# Mutations at the interface of a minibinder with 2-oxoglutarate:acceptor oxidoreductase

The target was a bacterial 2-oxoglutarate:acceptor oxidoreductase.

Target sequence: MKTNGHRYEIRYAAVGGQGIITAGALLVDIAVKMENKYALESPTYTATVRGGPTKVDILISDQRILFPQANAIDLFVCTFQTPFDLYRSRVKDDAIVIVDSNLVKELGDTRKWKIYQVPIINETKKQLGNVVLTSVVTLSMTQKLTGIIQYENMVEYIKKWAPKDFVDLNIKAIELGRNLI

Starting binder sequence: MEFDVSKMTREEFEAKAKEYYGNDDEIVNLLLKAYDELKAEEGFEEKYIRFLQPGDEISDEPPRFLR

Structure prediction before any mutation:
């Protein structure tokens, strides 16, 4: 097991259309189906407001998860300033924090975070042609920095479940995420 | 197991939690605390809690990728 405790806590925060709900879904499916772990996801979003704040909390453990809310977030990934300001409060002092370098400009007090400021959205558009692939780019960054899922299982999952015409593009998304960090 | 918090009353949520956790009042109370906190968040129309465990099959593959 790669966890150092009973559960690992992840928050993705963004605006609608940036793929974080899908990223969370992919992560928990791999952890459970291929890695035999307990997981919880708790997405919160607005269906009727285009571009509104969105977050998803993800808990992963080798034991049953009893309390279903994030209390001390180990990894925070955020791709827009407004959700960053709204959803940073439960991020722990020494968390890993990944922000979009173009869209999150003001970090405030960074405490003892390990910070990656990388042009997530712009590079996804440039190299992959579609911002929807931010989902897999985010998944890949998560895998590399935390090891909460195995690289080989993430690749196998994509090959099996991605639409066949888009498998190669999603593999490129994995490579991009690994190269950004 | 999935709880669609945005569409459930507190009573419906509690009943579902008790059906799953039965005789564990502490766990049910923790779930109700999570319900109350999610329900109090303003500006969101969709609020879910989804538990997954070893042995679960991925039965929602297409709908999940289409959200």
């Amino acid at each position: 097991m790669k966890t150092n405790g009973h559960r690992y806590e992840i928050r993705y925060a963004a605006v609608g259309g940036q793929g974080i709900i899908t990223a969370g879904a992919l992560l928990v499916d791999i952890a459970v189906k291929m890695e035999n772990k307990y997981a919880l996801e708790s997405p919160t979003y607005t269906a009727t407001v285009r571009g509104g704040p969105t977050k998803v909390d993800i808990l992963i453990s080798d034991q049953r998860i009893l309390f279903p809310q994030a209390n001390a977030i180990d990894l925070f990934v955020c791709t827009f300033q407004t959700p960053f300001d709204l959803y940073r409060s439960r991020v722990k002092d020494d968390a890993i924090v990944i922000v979009d370098s173009n869209l999150v400009k003001e970090l405030g007090d960074t405490r003892k975070w390990k910070i990656y400021q990388v042009p997530i959205i712009n590079e996804t558009k440039k190299q992959l042609g579609n911002v929807v692939l931010t989902s897999v780019v985010t998944l890949s960054m998560t895998q590399k920095l935390t090891g909460i899922i195995q690289y080989e299982n993430m690749v196998e999952y994509i090959k099996k479940w991605a639409p066949k015409d888009f498998v190669d593009l999603n593999i490129k998304a994995i490579e991009l995420g690994r190269n950004l960090i | 197991m999935e709880f669609d918090v945005s569409k459930m009353t507190r009573e419906e949520f509690e009943a579902k939690a008790k059906e799953y956790y039965g005789n564990d009042d502490e766990i049910v109370n923790l779930l109700l605390k999570a319900y109350d906190e999610l329900k109090a968040e303003e500006g969101f129309e969709e609020k879910y809690i989804r538990f997954l465990q070893p042995g679960d099959e991925i039965s929602d593959e297409p709908p999940r990728f289409l959200r």

Structures and outcomes alike were computed rather than measured, each effect coming from a comparison of predicted interfaces.

## The binder's pairing strand and second helix

The first variant, Y48W/L52Y, had a positive predicted effect and was carried forward. On the binder's strand, Trp48 kept its backbone hydrogen bonds but no longer lay against target Tyr45, while Tyr52 retained target Val28 and Val32 and extended its packing to Ala39 and Glu41. The broader reach of the ring may have helped, although neither mutation was tested alone.

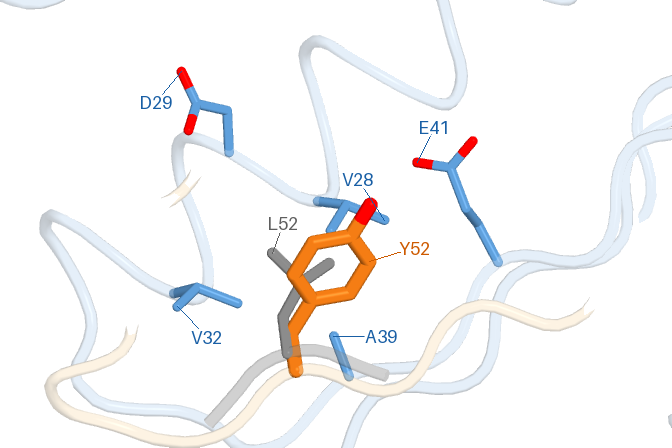
L52Y with target Val28, Asp29, Val32, Ala39 and Glu41, showing the old side chain in gray, the new one in orange and target residues in blue. In every panel, a dashed line is a polar contact in that particular model; the description keeps to bonds found in a majority of the models.

With K47Y, predicted binding was much weaker. Binder Lys47 had only grazed target Pro43 and Thr44, and the variant could not be placed reliably on the target. Such light contacts did not explain so large a loss.

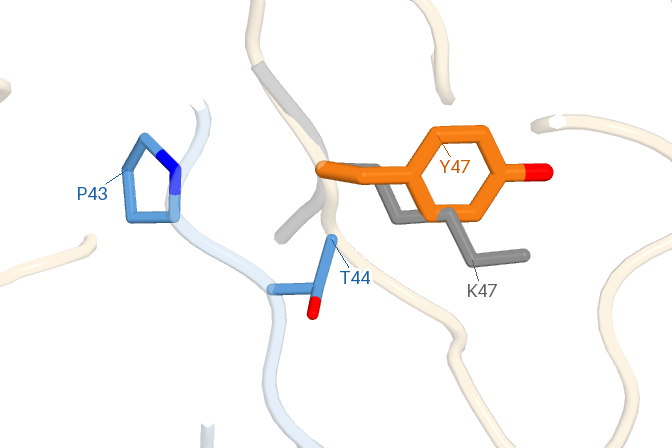
K47Y beside target Pro43 and Thr44.

E45Q was computed to be unfavorable. Binder Glu45 had paired with the backbone of target Tyr45, rested against Thr46 and Thr48, and hydrogen-bonded to Thr48, whereas glutamine hardly met these residues. The two side chains are similar in size, which suggested a difference in hydrogen bonding.

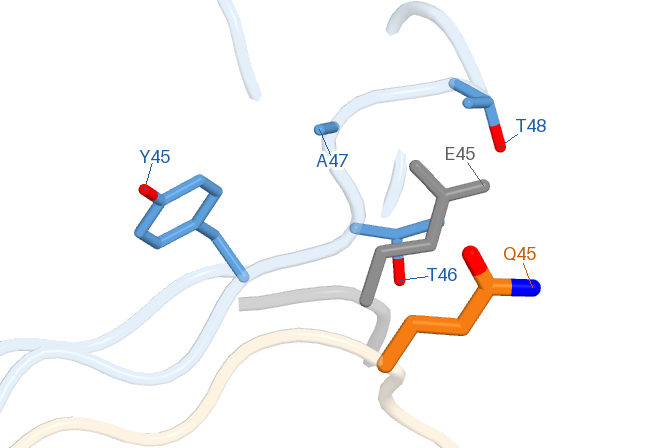
E45Q with target Tyr45, Thr46, Ala47 and Thr48.

K33N/G43T sharply decreased predicted affinity. Binder Lys33 had made only marginal contact with target Gln69, and the backbone of binder Gly43 had hydrogen-bonded to target Thr46; the variant had no dependable binding position. Branched threonine may have resisted a loop conformation open to glycine, but the two mutations were not separated.

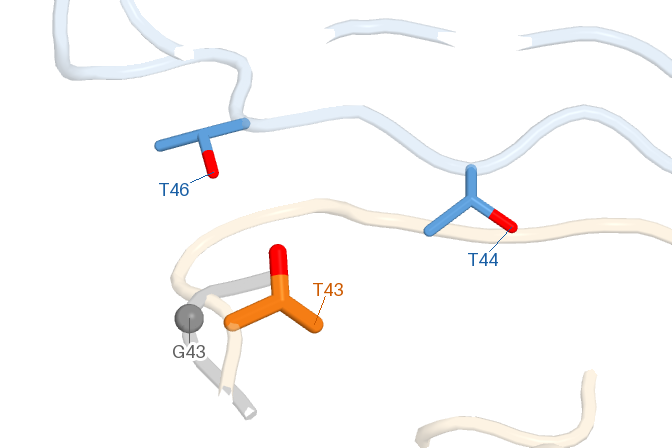
G43T near target Thr44 and Thr46, with the variant laid onto the earlier design's pose.

For L30A/E37Y, the predicted effect was strongly positive, making this the best design so far. In the binder's second helix, position 30 exchanged target Phe67 for Leu66, and Tyr37 lay against target Gln69, replacing glutamate's hydrogen bond to Gln69 and salt bridge with Arg90. Binder Asp24 and Glu26 gained salt bridges with target Arg64 as binder Tyr21 lost contact with it. Together, the smaller and larger side chains may have let the helix settle more favorably.

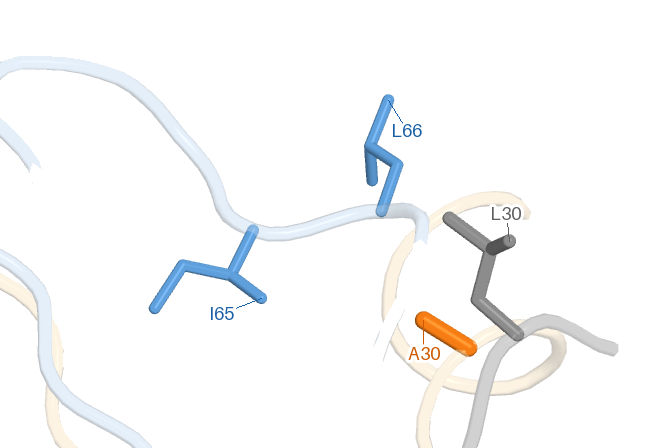
L30A near target Ile65 and Leu66, with the old binder laid onto the new pose.

## The strand and its flanking segments

Predicted affinity decreased with E45R. Arginine preserved the backbone pairing with target Tyr45 and touched Ala47, but lacked glutamate's hydrogen bonds to Ala47 and Thr48. As with glutamine, a poorer hold on this target loop was a plausible cause.

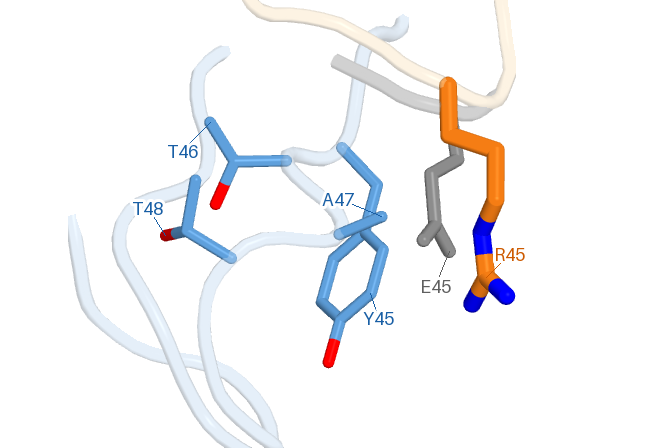
E45R alongside target Tyr45, Thr46, Ala47 and Thr48.

The variant E46R/F51W was computed to be highly unfavorable. Binder Arg46 kept glutamate's contacts with target Tyr45 and Ala47, and binder Trp51 reached target Ile65 and Pro68 in addition to Leu40. These contacts offered no explanation for the loss.

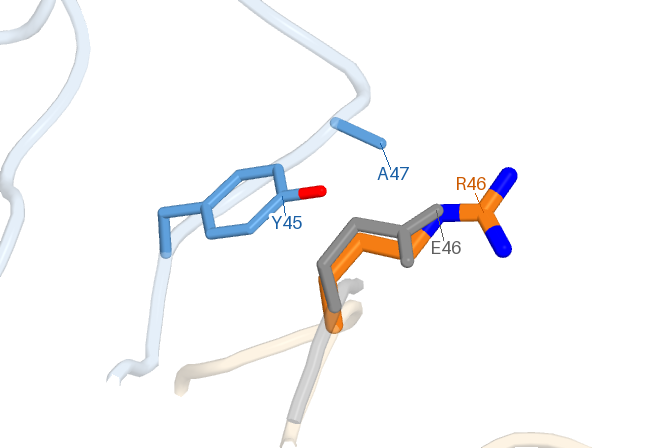
E46R with target Tyr45 and Ala47.

R50E made predicted binding much weaker. Binder Arg50 had formed a salt bridge with target Glu41 and touched Ala25. Glutamate maintained the backbone pairing but placed a negative charge beside target Glu41, probably turning attraction into repulsion.

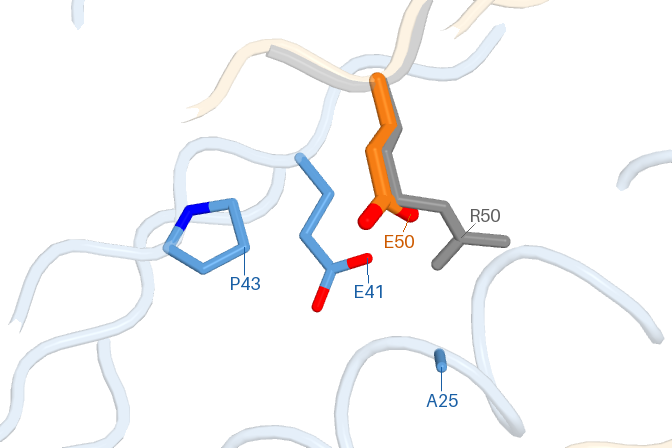
R50E among target Ala25, Glu41 and Pro43.

F44L/Q53P had a large negative predicted effect. Binder Phe44 had nestled among target Thr44, Tyr45, Lys55 and Tyr87; leucine missed Lys55, and neighboring binder Glu45 lost its hold on target Thr48. Binder Pro53 also retained little of glutamine's contact with target Tyr38, so changes at either end of the strand could have contributed.

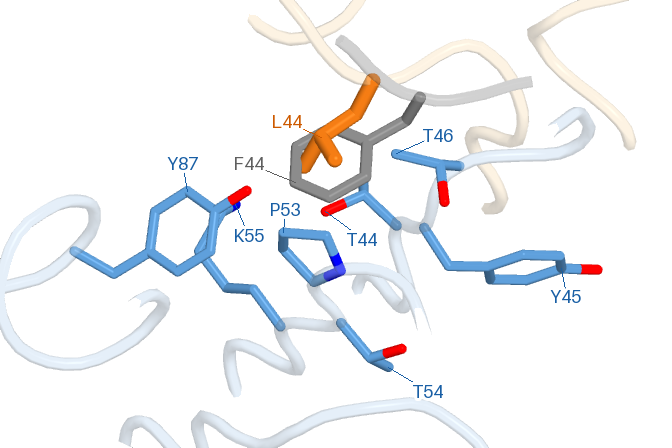
F44L with target residues including Thr44, Tyr45, Lys55 and Tyr87.

K33R/R67M left predicted affinity essentially unchanged and was not retained. Binder Arg33 kept lysine's contact with target Pro68, added Phe67 and hydrogen-bonded to the Leu66 backbone. At the binder's C terminus, Met67 lay against target Leu133, Phe166 and Leu169, where arginine had scarcely engaged the surface. Additional contacts thus did not guarantee a predicted gain.

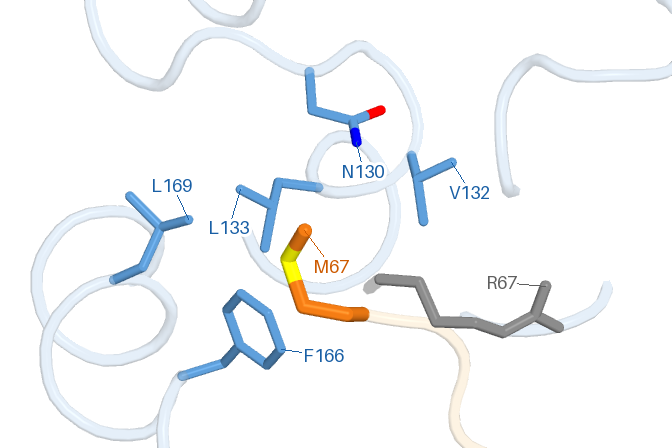
R67M near target Asn130, Val132, Leu133, Phe166 and Leu169, with the old binder laid onto the new pose.

Predicted binding was weaker for F44I/P54T. Unlike phenylalanine, binder Ile44 found no stable partner, and binder Glu45 lost its backbone pairing with target Tyr45. Binder Thr54 hydrogen-bonded to target Tyr38 but gave up proline's contacts with Asn36 and Lys37. Either loss of packing might have been responsible.

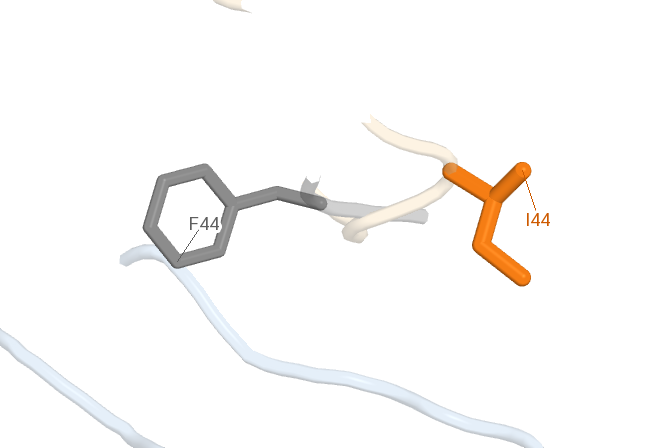
F44I, with the old binder laid onto the new pose and no target residue close enough to be drawn.

F44Y/I49H was computed to be very unfavorable. Binder Phe44 had been well packed, while binder Ile49 had only brushed target Leu40 and Glu41. Both mutations added polarity, but the variant's placement was too uncertain to trace the loss to either.

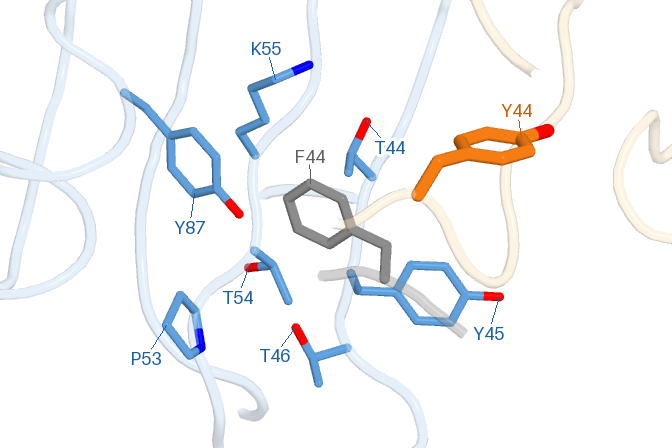
F44Y with target residues including Thr44, Tyr45, Lys55 and Tyr87.

On its own, F44L decreased predicted affinity. This time leucine held none of phenylalanine's contacts steadily, and binder Glu45 lost hydrogen bonds to the backbone of target Ala47 and Thr48. The aromatic ring therefore appeared to steady the adjoining strand. The larger loss with F44L/Q53P suggested that proline had imposed a further cost in that pair.

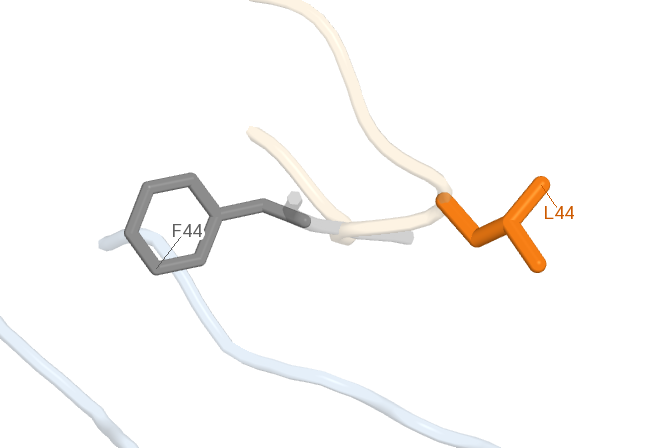
F44L, with the old binder laid onto the new pose and no target residue near enough to show.

With F51Y, predicted binding was stronger, and the variant became the best design so far. Binder Tyr51 preserved the ring's contact with target Leu40 and added a hydrogen bond to the backbone of Ile65, a likely benefit of its hydroxyl group. Nearby, binder Arg50 gained a salt bridge with target Asp29 and a hydrogen bond to the Ala25 backbone, although binder Pro62 and Pro63 lost contacts.

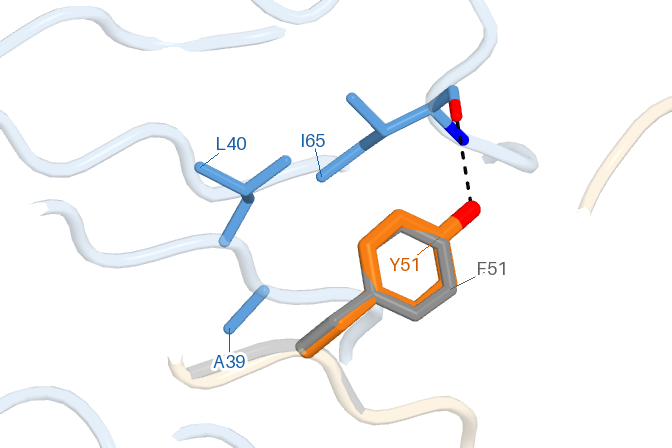
F51Y beside target Ala39, Leu40 and Ile65.

## The junction of loop and strand

The predicted effect of F44M/D60E was strongly negative. Binder Met44 kept most of phenylalanine's partners but lost target Lys55, and binder Gly43 no longer hydrogen-bonded to target Thr46. Although it conserved the charge, binder Glu60 lost aspartate's salt bridge with target Lys33. The share of each mutation remained unresolved.

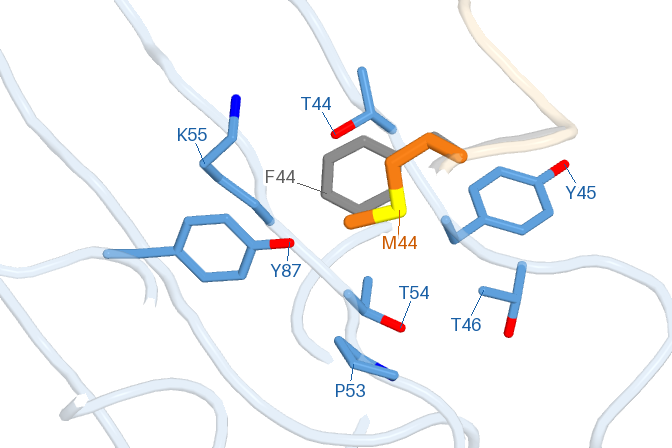
F44M with target residues including Thr44, Tyr45, Pro53, Lys55 and Tyr87.

E45T was computed to be about neutral, and glutamate was kept. Binder Thr45 maintained the pairing with target Tyr45 and the contact with Thr46, and hydrogen-bonded to the Ala47 backbone in place of Thr48. A negative charge thus seemed dispensable, provided that the side chain still bonded to this target loop.

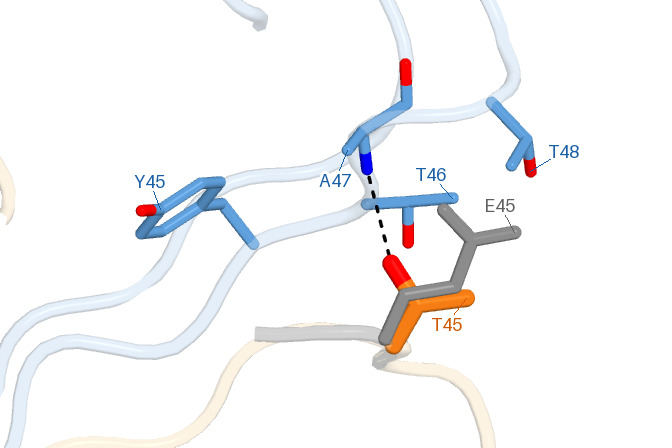
E45T with target Tyr45, Thr46, Ala47 and Thr48.

Predicted affinity decreased greatly with Y37N/E45K. Binder Tyr37 had packed against target Pro68 and Gln69 and hydrogen-bonded to Ser42 and the Pro68 backbone, whereas the shorter asparagine only just reached Gln69. Binder Lys45 retained the backbone pairing with target Tyr45 but none of glutamate's contacts with Thr46 and Thr48. Both losses may have mattered.

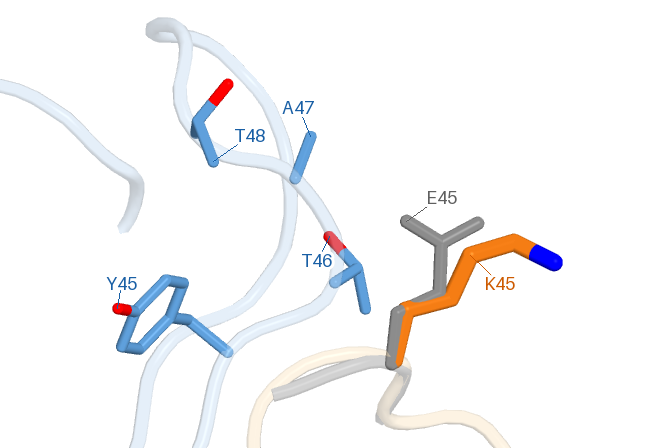
E45K beside target Tyr45, Thr46, Ala47 and Thr48.

## The interface as a whole

The best design overall carried L30A/E37Y/Y48W/F51Y/L52Y. Its interface was modelled with confidence, and its predicted binding was much stronger than that of the starting design.

Final binder sequence: MEFDVSKMTREEFEAKAKEYYGNDDEIVNALLKAYDYLKAEEGFEEKWIRYYQPGDEISDEPPRFLR

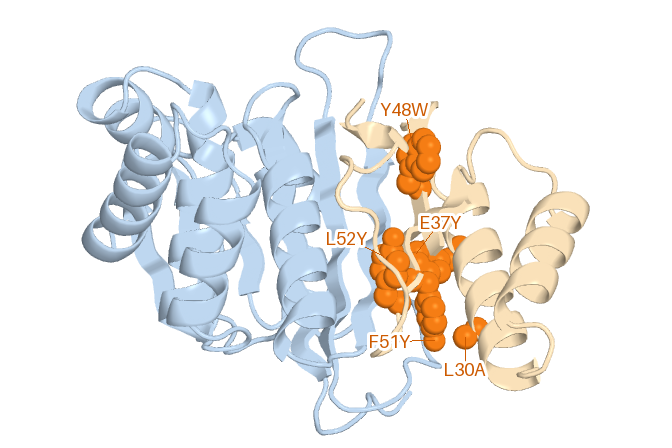
The final complex, with the target in pale blue, the binder in pale orange and side chains that differ from the start as orange spheres.

The predictions favored a binder strand paired with the target backbone from Ala39 to Tyr45, supported by a helix against target Leu66 to Gln69. They preferred phenylalanine at binder position 44, glutamate or threonine at 45 to bond with the target's Ala47–Thr48 loop, arginine at 50 facing target Asp29 and Glu41, and tyrosine at 51 to reach the target backbone. Binder Trp48 with Tyr52, and small Ala30 with aromatic Tyr37, were favored as pairs.

The predictions argued against leucine at binder position 44, glutamine or arginine at 45, tyrosine at 47 and glutamate at 50. Other replacements of binder Phe44, the loss of Gly43 or Tyr37, and tryptophan at 51 were disfavored in combination with a second mutation, so their individual costs remained uncertain.